Side-chain replacements in a minibinder for the ALOX12 PLAT domain

Target, the PLAT domain of mouse polyunsaturated fatty acid lipoxygenase ALOX12: GRYRVRVVTGAWLFSGSLNLVRLWLVGEHREAKLELQLRPARGKEEEFDFDVPEDLGPLQFVKLHKQHTVVDDAWFCNLITVQGPGTSAEAVFPCYRWVQGEGILSLPEGTAR

Starting design, a minibinder of 71 residues: DEELIELIKEDIKKRFAKDKDDKVILTFTEEYYDYDDDPNYYYVGFVFDLVDKNGNVLETFYNAIRVKKEQ

Here is the predicted structure of the unmutated complex.
């Protein structure tokens, strides 16, 4: 099915990052790595459409992986939203913290908007 | 410090410069703190401009490095 993903970066001057960020959608049945490398920019909402052939089931969380080649450029991510197939409702995955290092960060679904 | 700045400049030039005469200039630095974050760390922000041979700013880049506080 088709998924629409919004990545919202903080508005603070240095919230963006020159590093590349990869995303996974994790559902009850399966997870899917999105073919996406984004460069988060301060104050931006970036929107992406993906076709995921597998049935993921209801989404549980999003995984982030930020990777650097030169310098670990910290990113302040506000939140990520995902709109799945067949609905206008967006699932919200709050972050509201600095993302740094090369570890995988998991963001569970939140109820606040 | 100077080595890190030059590495960032080289990375920006490699990735975003479209002409070999384009330059990357450090225009601003700032130390800042996120009090909701780990108190053993602070951040250093850098602002770089990519400029052409005539001095026109083509793009501005913002970078934040997490630094461990000295004891």

The site on the target consisted almost entirely of loops, with only Trp98 lying in a strand. Its aromatic and aliphatic residues were Trp12, Leu13, Phe14, Leu18, Val70, Val71, Ala74 and Trp98. Its polar and charged residues were Arg39, Arg42, Thr69, Asp72, Asp73 and Gln100.

All structures were computed, and every outcome is a prediction drawn from a modelled interface, with nothing measured. Each variant was made by replacing residues in the running best and was then compared with it. The first running best was the starting design, which could not be placed on the target with confidence.

Variant 1. Glu59 to Lys, in the binder's third strand, was combined with Ala64 to Asp, in its fourth. Neither original residue had known contacts, since the starting design lacked a reliable position. The variant scored below the starting design, and its own placement was also uncertain. One replacement reversed a charge and the other put a charge in place of a methyl group, but their effects could not be separated.

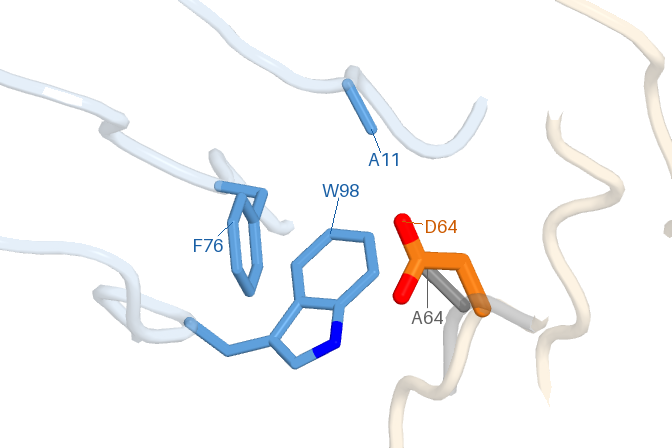
Ala64 to Asp near target Ala11, Phe76 and Trp98, with the old binder laid onto the new pose; in the close-ups the old side chain is gray, the new one orange and the target's residues blue. Each close-up shows one of several predicted models, with close polar atoms joined by dashes; some don't hold up in repeat predictions, and the text doesn't count them.

Variant 2. Asp37 to Gly removed an acidic side chain, with no assignable contacts, from a binder loop. This design also scored below the running best. No dependable pose emerged. Glycine makes a backbone more flexible and may have loosened the loop, although there were no contacts against which to check that idea.

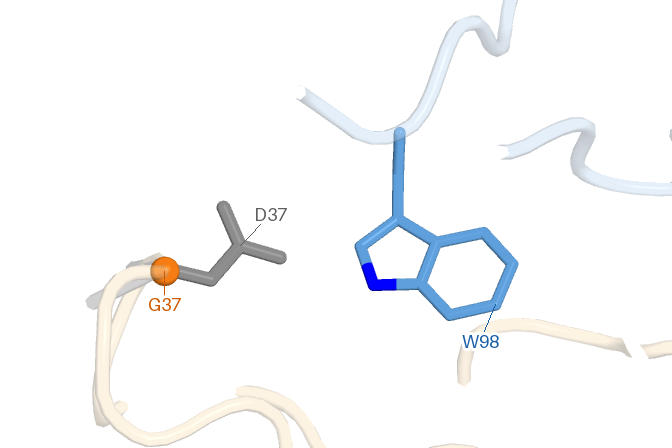
Asp37 to Gly, shown with target Trp98.

Variant 3. Ala64 to Val placed a larger, branched side chain in the fourth strand, where the partners of the alanine were still unknown. The result scored below the starting design and again had no settled position on the target. Valine generally suits strands, so a shortage of room seemed a likelier cause than a poor fit to the backbone, but this remained a guess.

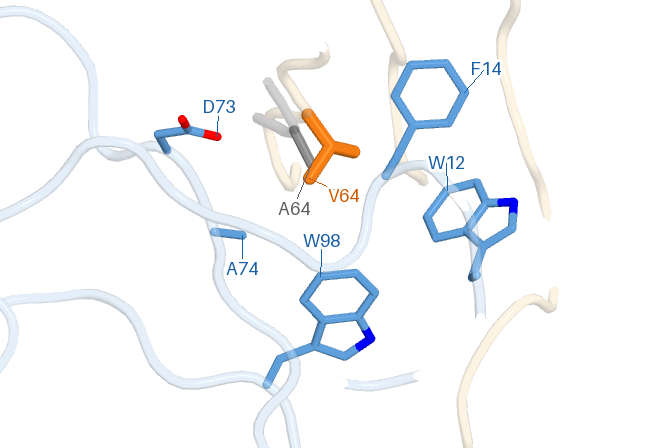
Ala64 to Val, with target Trp12, Phe14, Asp73, Ala74 and Trp98.

Variant 4. Asp34 to Met, in a loop, was paired with Ala64 to Tyr. No contacts could be given for either original residue. The pair scored below the running best, and the added hydrophobic surface produced no reliable pose. The outcome was compatible with limited space at position 64, though the methionine could equally have been responsible.

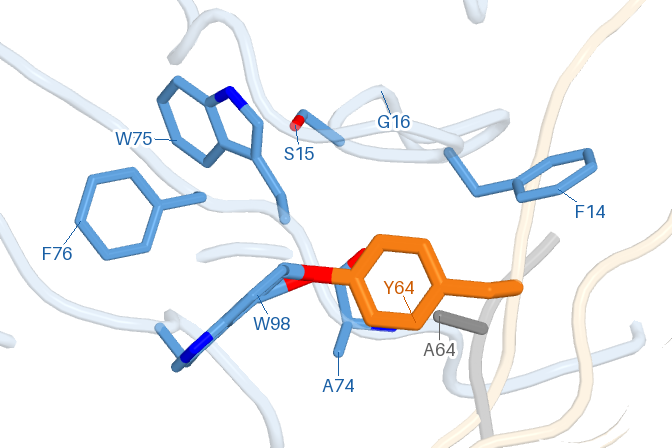
Ala64 to Tyr, with target residues including Phe14, Ala74, Trp75, Phe76 and Trp98.

Variant 5. Asp37 to Asn removed the charge of this loop residue, whose partners were undefined, while preserving its size and polarity. The variant scored about level with the starting design, which remained the running best. Its placement was still uncertain. Taken with variant 2, this suggested that having a side chain here mattered more than having a negative charge.

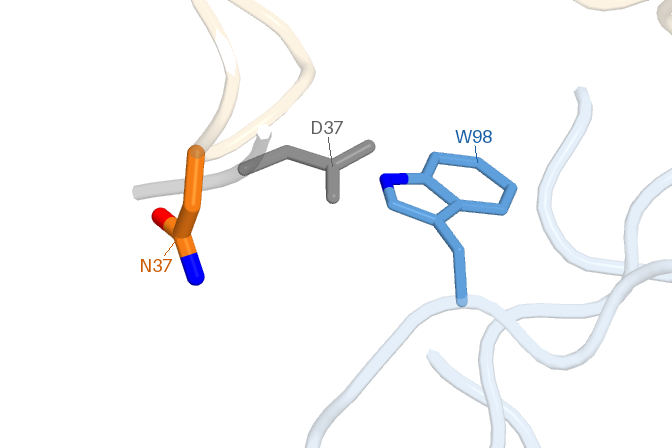
Asp37 to Asn, shown with target Trp98.

Variant 6. Leu7 to Pro, in the binder's first helix, was made together with Tyr32 to Phe, in its first strand. Neither original residue had an established contact. The variant scored above the starting design and became the running best, so both replacements were carried forward. The binder now had a defined pose, in which Phe32 rested against target Phe14 and Trp98 while Pro7 only grazed target Val70 and Val71. Phenylalanine is tyrosine without the hydroxyl, and a wholly nonpolar ring plausibly suited these aromatic neighbours. Proline usually disturbs a helix, and this variant alone could not show what each replacement contributed.

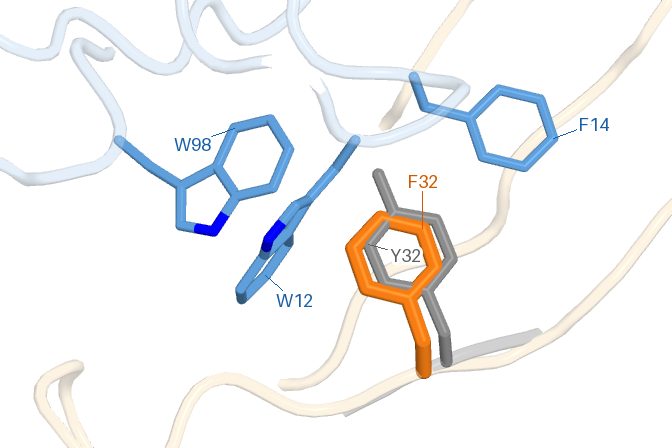
Tyr32 to Phe, with target Trp12, Phe14 and Trp98.

Variant 7. Thr29 to Ser, in the first strand, was combined with Tyr62 to Gln, in the loop before the fourth strand. Thr29 had no consistent contact with the target, whereas Tyr62 lay against target Leu13 and Phe14. This combination scored below the running best. Ser29 likewise made no lasting contact. Gln62 still touched target Phe14 and formed a hydrogen bond to its backbone, but no longer reached Leu13. Elsewhere, binder Phe16 gained contact with target Leu18, and binder Ala64 with target Trp98. These gains apparently did not make up for the missing aromatic ring, although a cost from the serine could not be excluded.

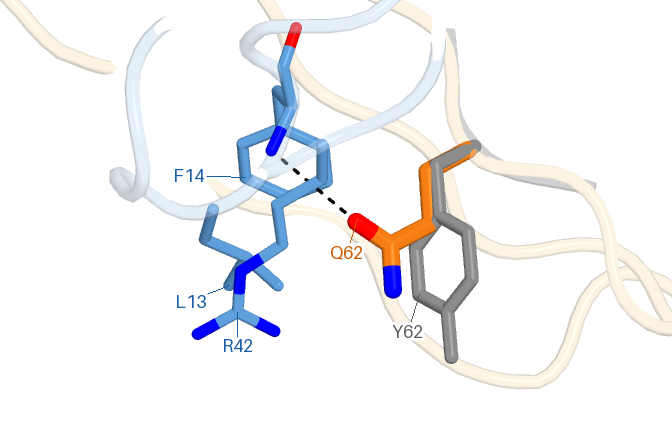
Tyr62 to Gln, with target Leu13, Phe14 and Arg42.

Variant 8. Asp11 to Met, in the first helix, accompanied Ala64 to Trp. Asp11 had leaned on target Val70. Ala64 had used its backbone to form hydrogen bonds with target Asp73 and with the backbone of target Ala74. The variant scored far below the running best and could no longer be positioned reliably. Backbone pairing requires two chains to approach closely, and a tryptophan may have held them apart. Any share of the loss due to Met11 was unresolved.

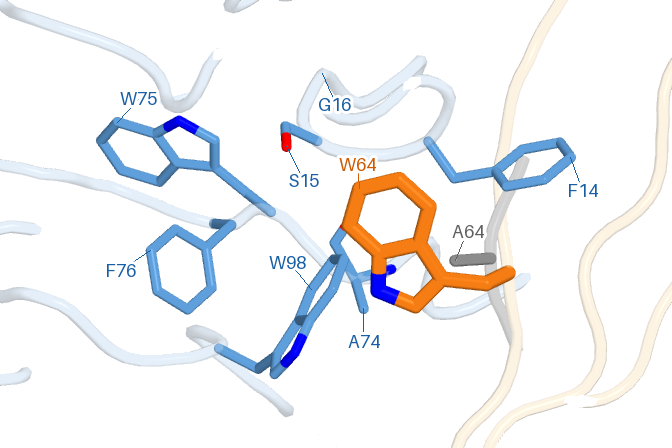
Ala64 to Trp near target residues including Phe14, Ala74, Trp75 and Trp98, with the variant laid onto the earlier design's pose.

Variant 9. The replacements were Asp37 to Trp and Glu59 to Arg. Asp37 had no persistent partner on the target, while Glu59 formed a salt bridge with target Arg39. Together they scored far below the running best, and the defined pose was lost. Arg59 would have turned an attractive charge pair into a repulsive one, which offered a ready explanation. However, the large ring introduced into the loop might also have interfered.

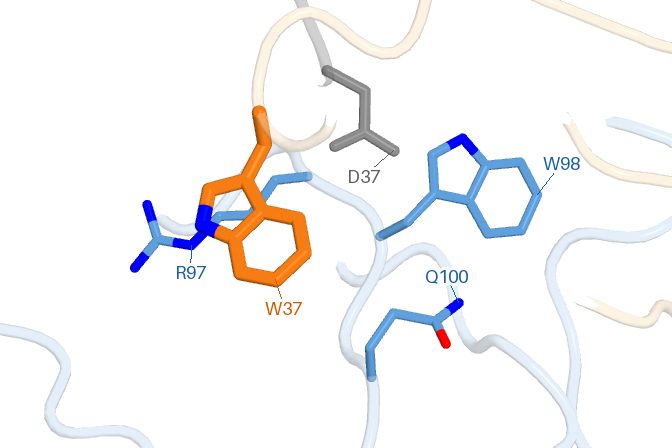
Asp37 to Trp near target Arg97, Trp98 and Gln100, with the variant laid onto the earlier design's pose.

Variant 10. Tyr62 to Gln was made alone, removing the ring that covered target Leu13 and Phe14. It scored below the running best. As in variant 7, the glutamine touched target Phe14 and hydrogen-bonded to its backbone, while binder Phe16 met target Leu18 and binder Ala64 met target Trp98. Binder Glu30 also came to rest on target Phe14. The glutamine was therefore enough to lower the outcome without Ser29. Broad nonpolar contact with this target loop appeared to be worth more than the added hydrogen bond.

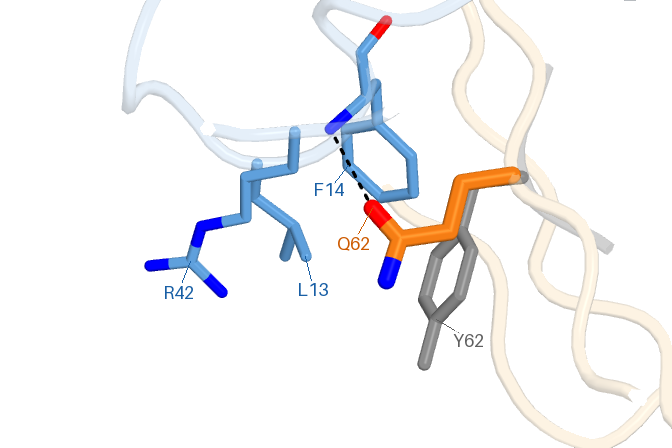
Tyr62 to Gln as a single replacement, with target Leu13, Phe14 and Arg42.

Variant 11. Phe32 to Tyr was combined with Ala64 to Asp. Phe32 had been in contact with target Phe14 and Trp98, and the backbone of Ala64 had bonded to target Asp73 and Ala74. The design scored far below the running best, with no trustworthy placement. It had added a hydroxyl beside the target's aromatic rings and a negative charge beside a target aspartate. Either could have been unfavorable, and the pair did not distinguish between them.

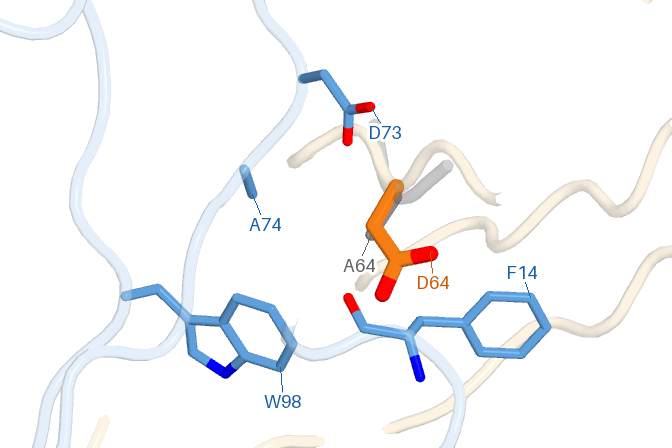
Ala64 to Asp near target Phe14, Asp73, Ala74 and Trp98, with the variant laid onto the earlier design's pose.

Variant 12. Two first-strand residues were replaced, Phe28 to Ile and Phe32 to Tyr. Both original rings had touched target Phe14, and Phe32 had also touched target Trp98. This variant scored far below the running best. The binder had no clear pose, so new contacts could not be assigned. Altering both rings may have undermined the packing around target Phe14, and the branched isoleucine might also have affected the binder's own fold.

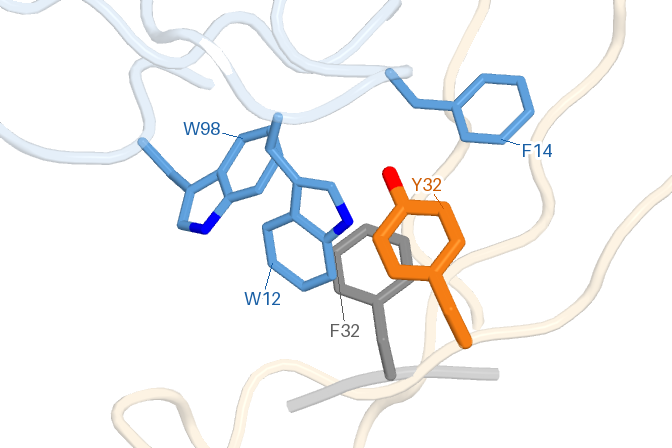
Phe32 to Tyr, with target Trp12, Phe14 and Trp98.

Variant 13. Ala64 to Asp was made by itself, at the residue whose backbone bonded to target Asp73 and Ala74. The single replacement scored far below the running best and left the binder without a reliable position. It was thus sufficient for a loss like that of variant 11. Repulsion from target Asp73 may have contributed, but charge could not account for the valine of variant 3. The simplest inference covering Asp, Val, Tyr and Trp was that this position had little room for anything larger than alanine.

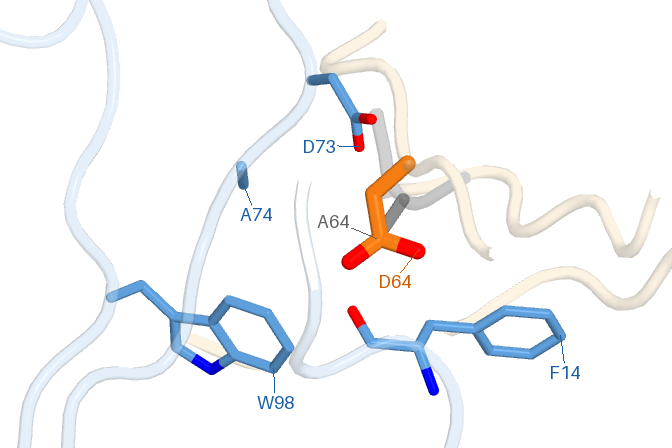
Ala64 to Asp as a single replacement, with target Phe14, Asp73, Ala74 and Trp98.

Variant 14. Asp11 to Trp was paired with Phe32 to Ile. The aspartate had sat against target Val70, and the phenylalanine against target Phe14 and Trp98. The pair scored far below the running best, and its placement became uncertain. Isoleucine is nonpolar but lacks the flat face and reach of a ring, so it may have fitted the aromatic patch poorly. Tryptophan may also have crowded target Val70. Neither replacement was examined alone.

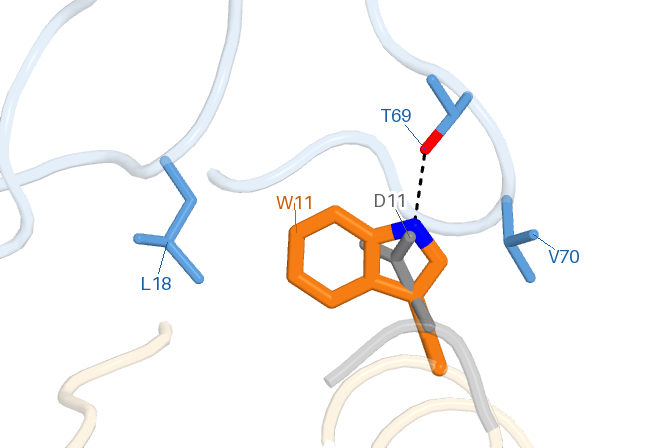
Asp11 to Trp, with target Leu18, Thr69 and Val70.

Variant 15. Phe28 to Leu exchanged a first-strand ring that touched target Phe14 for a smaller aliphatic side chain. The variant scored about even with the running best and was not carried forward. Leu28 made no regular contact with the target. Because that loss had little effect, the contact between binder Phe28 and target Phe14 appeared to be dispensable.

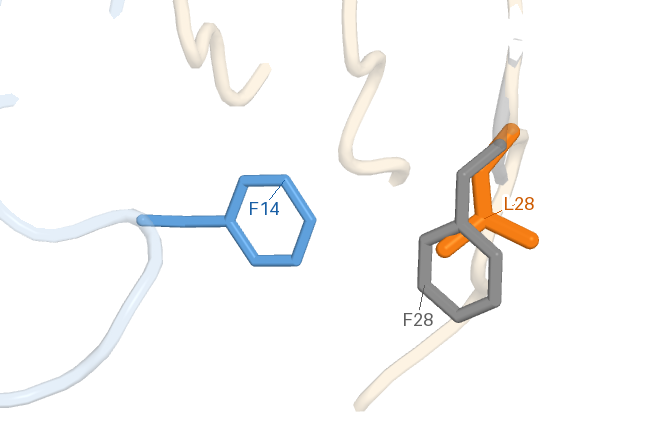
Phe28 to Leu, shown with target Phe14.

Variant 16. Phe32 to Tyr, made alone, returned a hydroxyl to the ring that lay against target Phe14 and Trp98. The variant scored below the running best, and no dependable pose remained. Pro7 was still present, so it could not sustain the gain of variant 6 without Phe32. The hydroxyl probably either crowded the aromatic patch or was buried there without a hydrogen-bonding partner. The drop was smaller than in variants 11 and 12, suggesting that Asp64 and Ile28 had each added a cost.

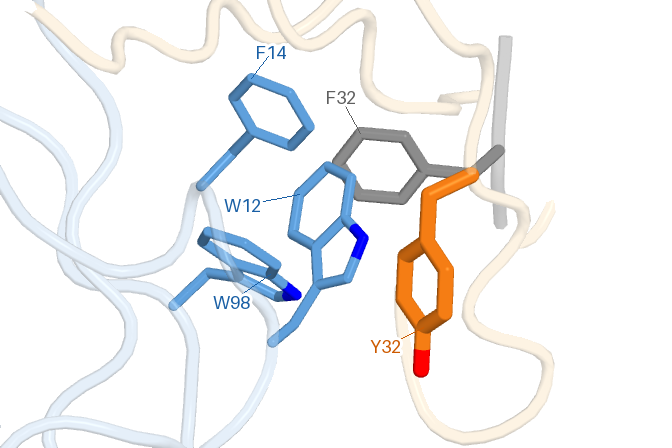
Phe32 to Tyr as a single replacement, with target Trp12, Phe14 and Trp98.

Variant 17. Phe46 to Leu, in the second strand, was combined with Arg66 to Phe, in the fourth. Phe46 had only brushed target Phe14, while Arg66 had lain along target Gln100. The combination scored far below the running best and could not be placed with any certainty. A rigid, nonpolar ring may have suited the polar glutamine less well than a flexible arginine, or Phe46 may have been needed within the binder's core. The contacts did not settle the cause.

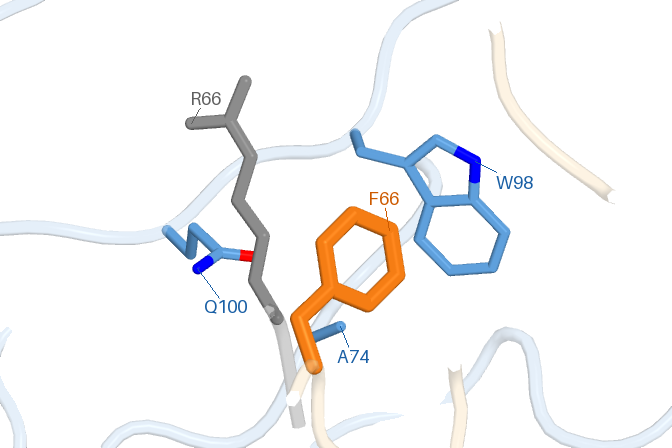
Arg66 to Phe, with target Ala74, Trp98 and Gln100.

Variant 18. Asn63 to Pro altered the loop residue between Tyr62 and Ala64. The asparagine had touched target Leu18 and Asp73 and formed a hydrogen bond with the latter. The variant scored far above the running best and took its place. Pro63 kept contact with both target residues but gave up the hydrogen bond. Binder Phe32 extended its contacts to target Trp12, binder Glu30 met target Phe14, and binder Phe16 gained contact with target Leu18 as binder Ile12 lost it. The Glu30 and Phe16 contacts had also appeared in variant 10, so they were unlikely to explain the gain alone. Proline restricts the backbone, and it may have held the loop in a shape that presented Tyr62 and Ala64 to the target while offering a nonpolar ring to Leu18.

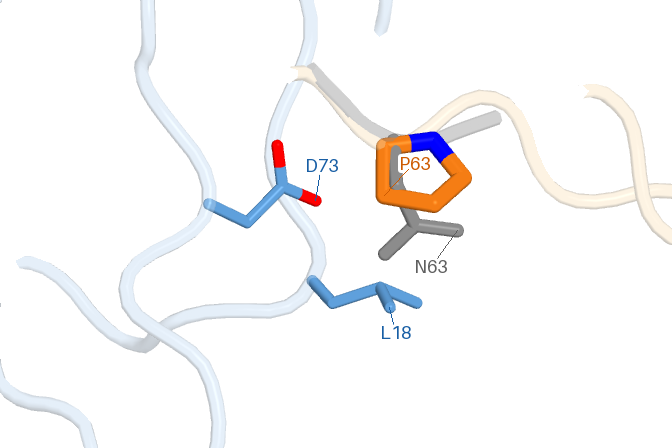
Asn63 to Pro, with target Leu18 and Asp73.

Variant 18 was the best design overall. It carried Leu7 to Pro, Tyr32 to Phe and Asn63 to Pro, scored far above the starting design, and had a confidently predicted interface.

Final design: DEELIEPIKEDIKKRFAKDKDDKVILTFTEEFYDYDDDPNYYYVGFVFDLVDKNGNVLETFYPAIRVKKEQ

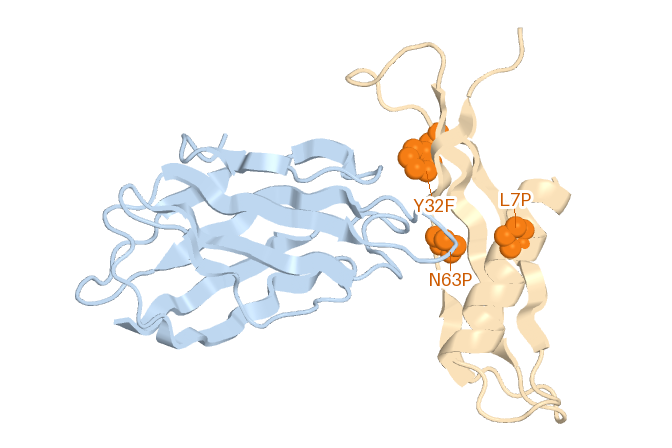
The whole final complex, with the target in pale blue, the binder in pale orange and the side chains that differ from the start as orange spheres.

For this target, the predictions favored a binder that covered the exposed aromatic residues with nonpolar rings. Position 32 was best filled by phenylalanine, against target Trp12, Phe14 and Trp98, and position 62 by tyrosine, against target Leu13 and Phe14. Beside these, the predictions favored a rigid proline at position 63, on target Leu18 and Asp73, and a small alanine at position 64, whose backbone bonded to target Asp73 and Ala74.

The remaining modelled contacts had less direct support. An acidic residue at position 59 complemented target Arg39. Binder Phe16 and Phe61 covered target Leu18, whose backbone accepted a hydrogen bond from binder Arg15, and Phe16 also touched target Arg39. Binder Ile8 and Ile65 met target Val71, Asp11 met target Val70, and Arg66 met target Gln100. Binder Glu30 and Val47 bordered target Phe14, while Asp34 and Tyr43 bordered target Trp98. Position 28 tolerated leucine, and no separate benefit was established for Pro7.

The predictions argued against a hydroxyl on the ring at position 32, against trading the ring at position 62 for glutamine, and against a larger or acidic side chain at position 64. A positive charge at position 59 and bulky residues at position 11 were also disfavored, although only in combination with other replacements.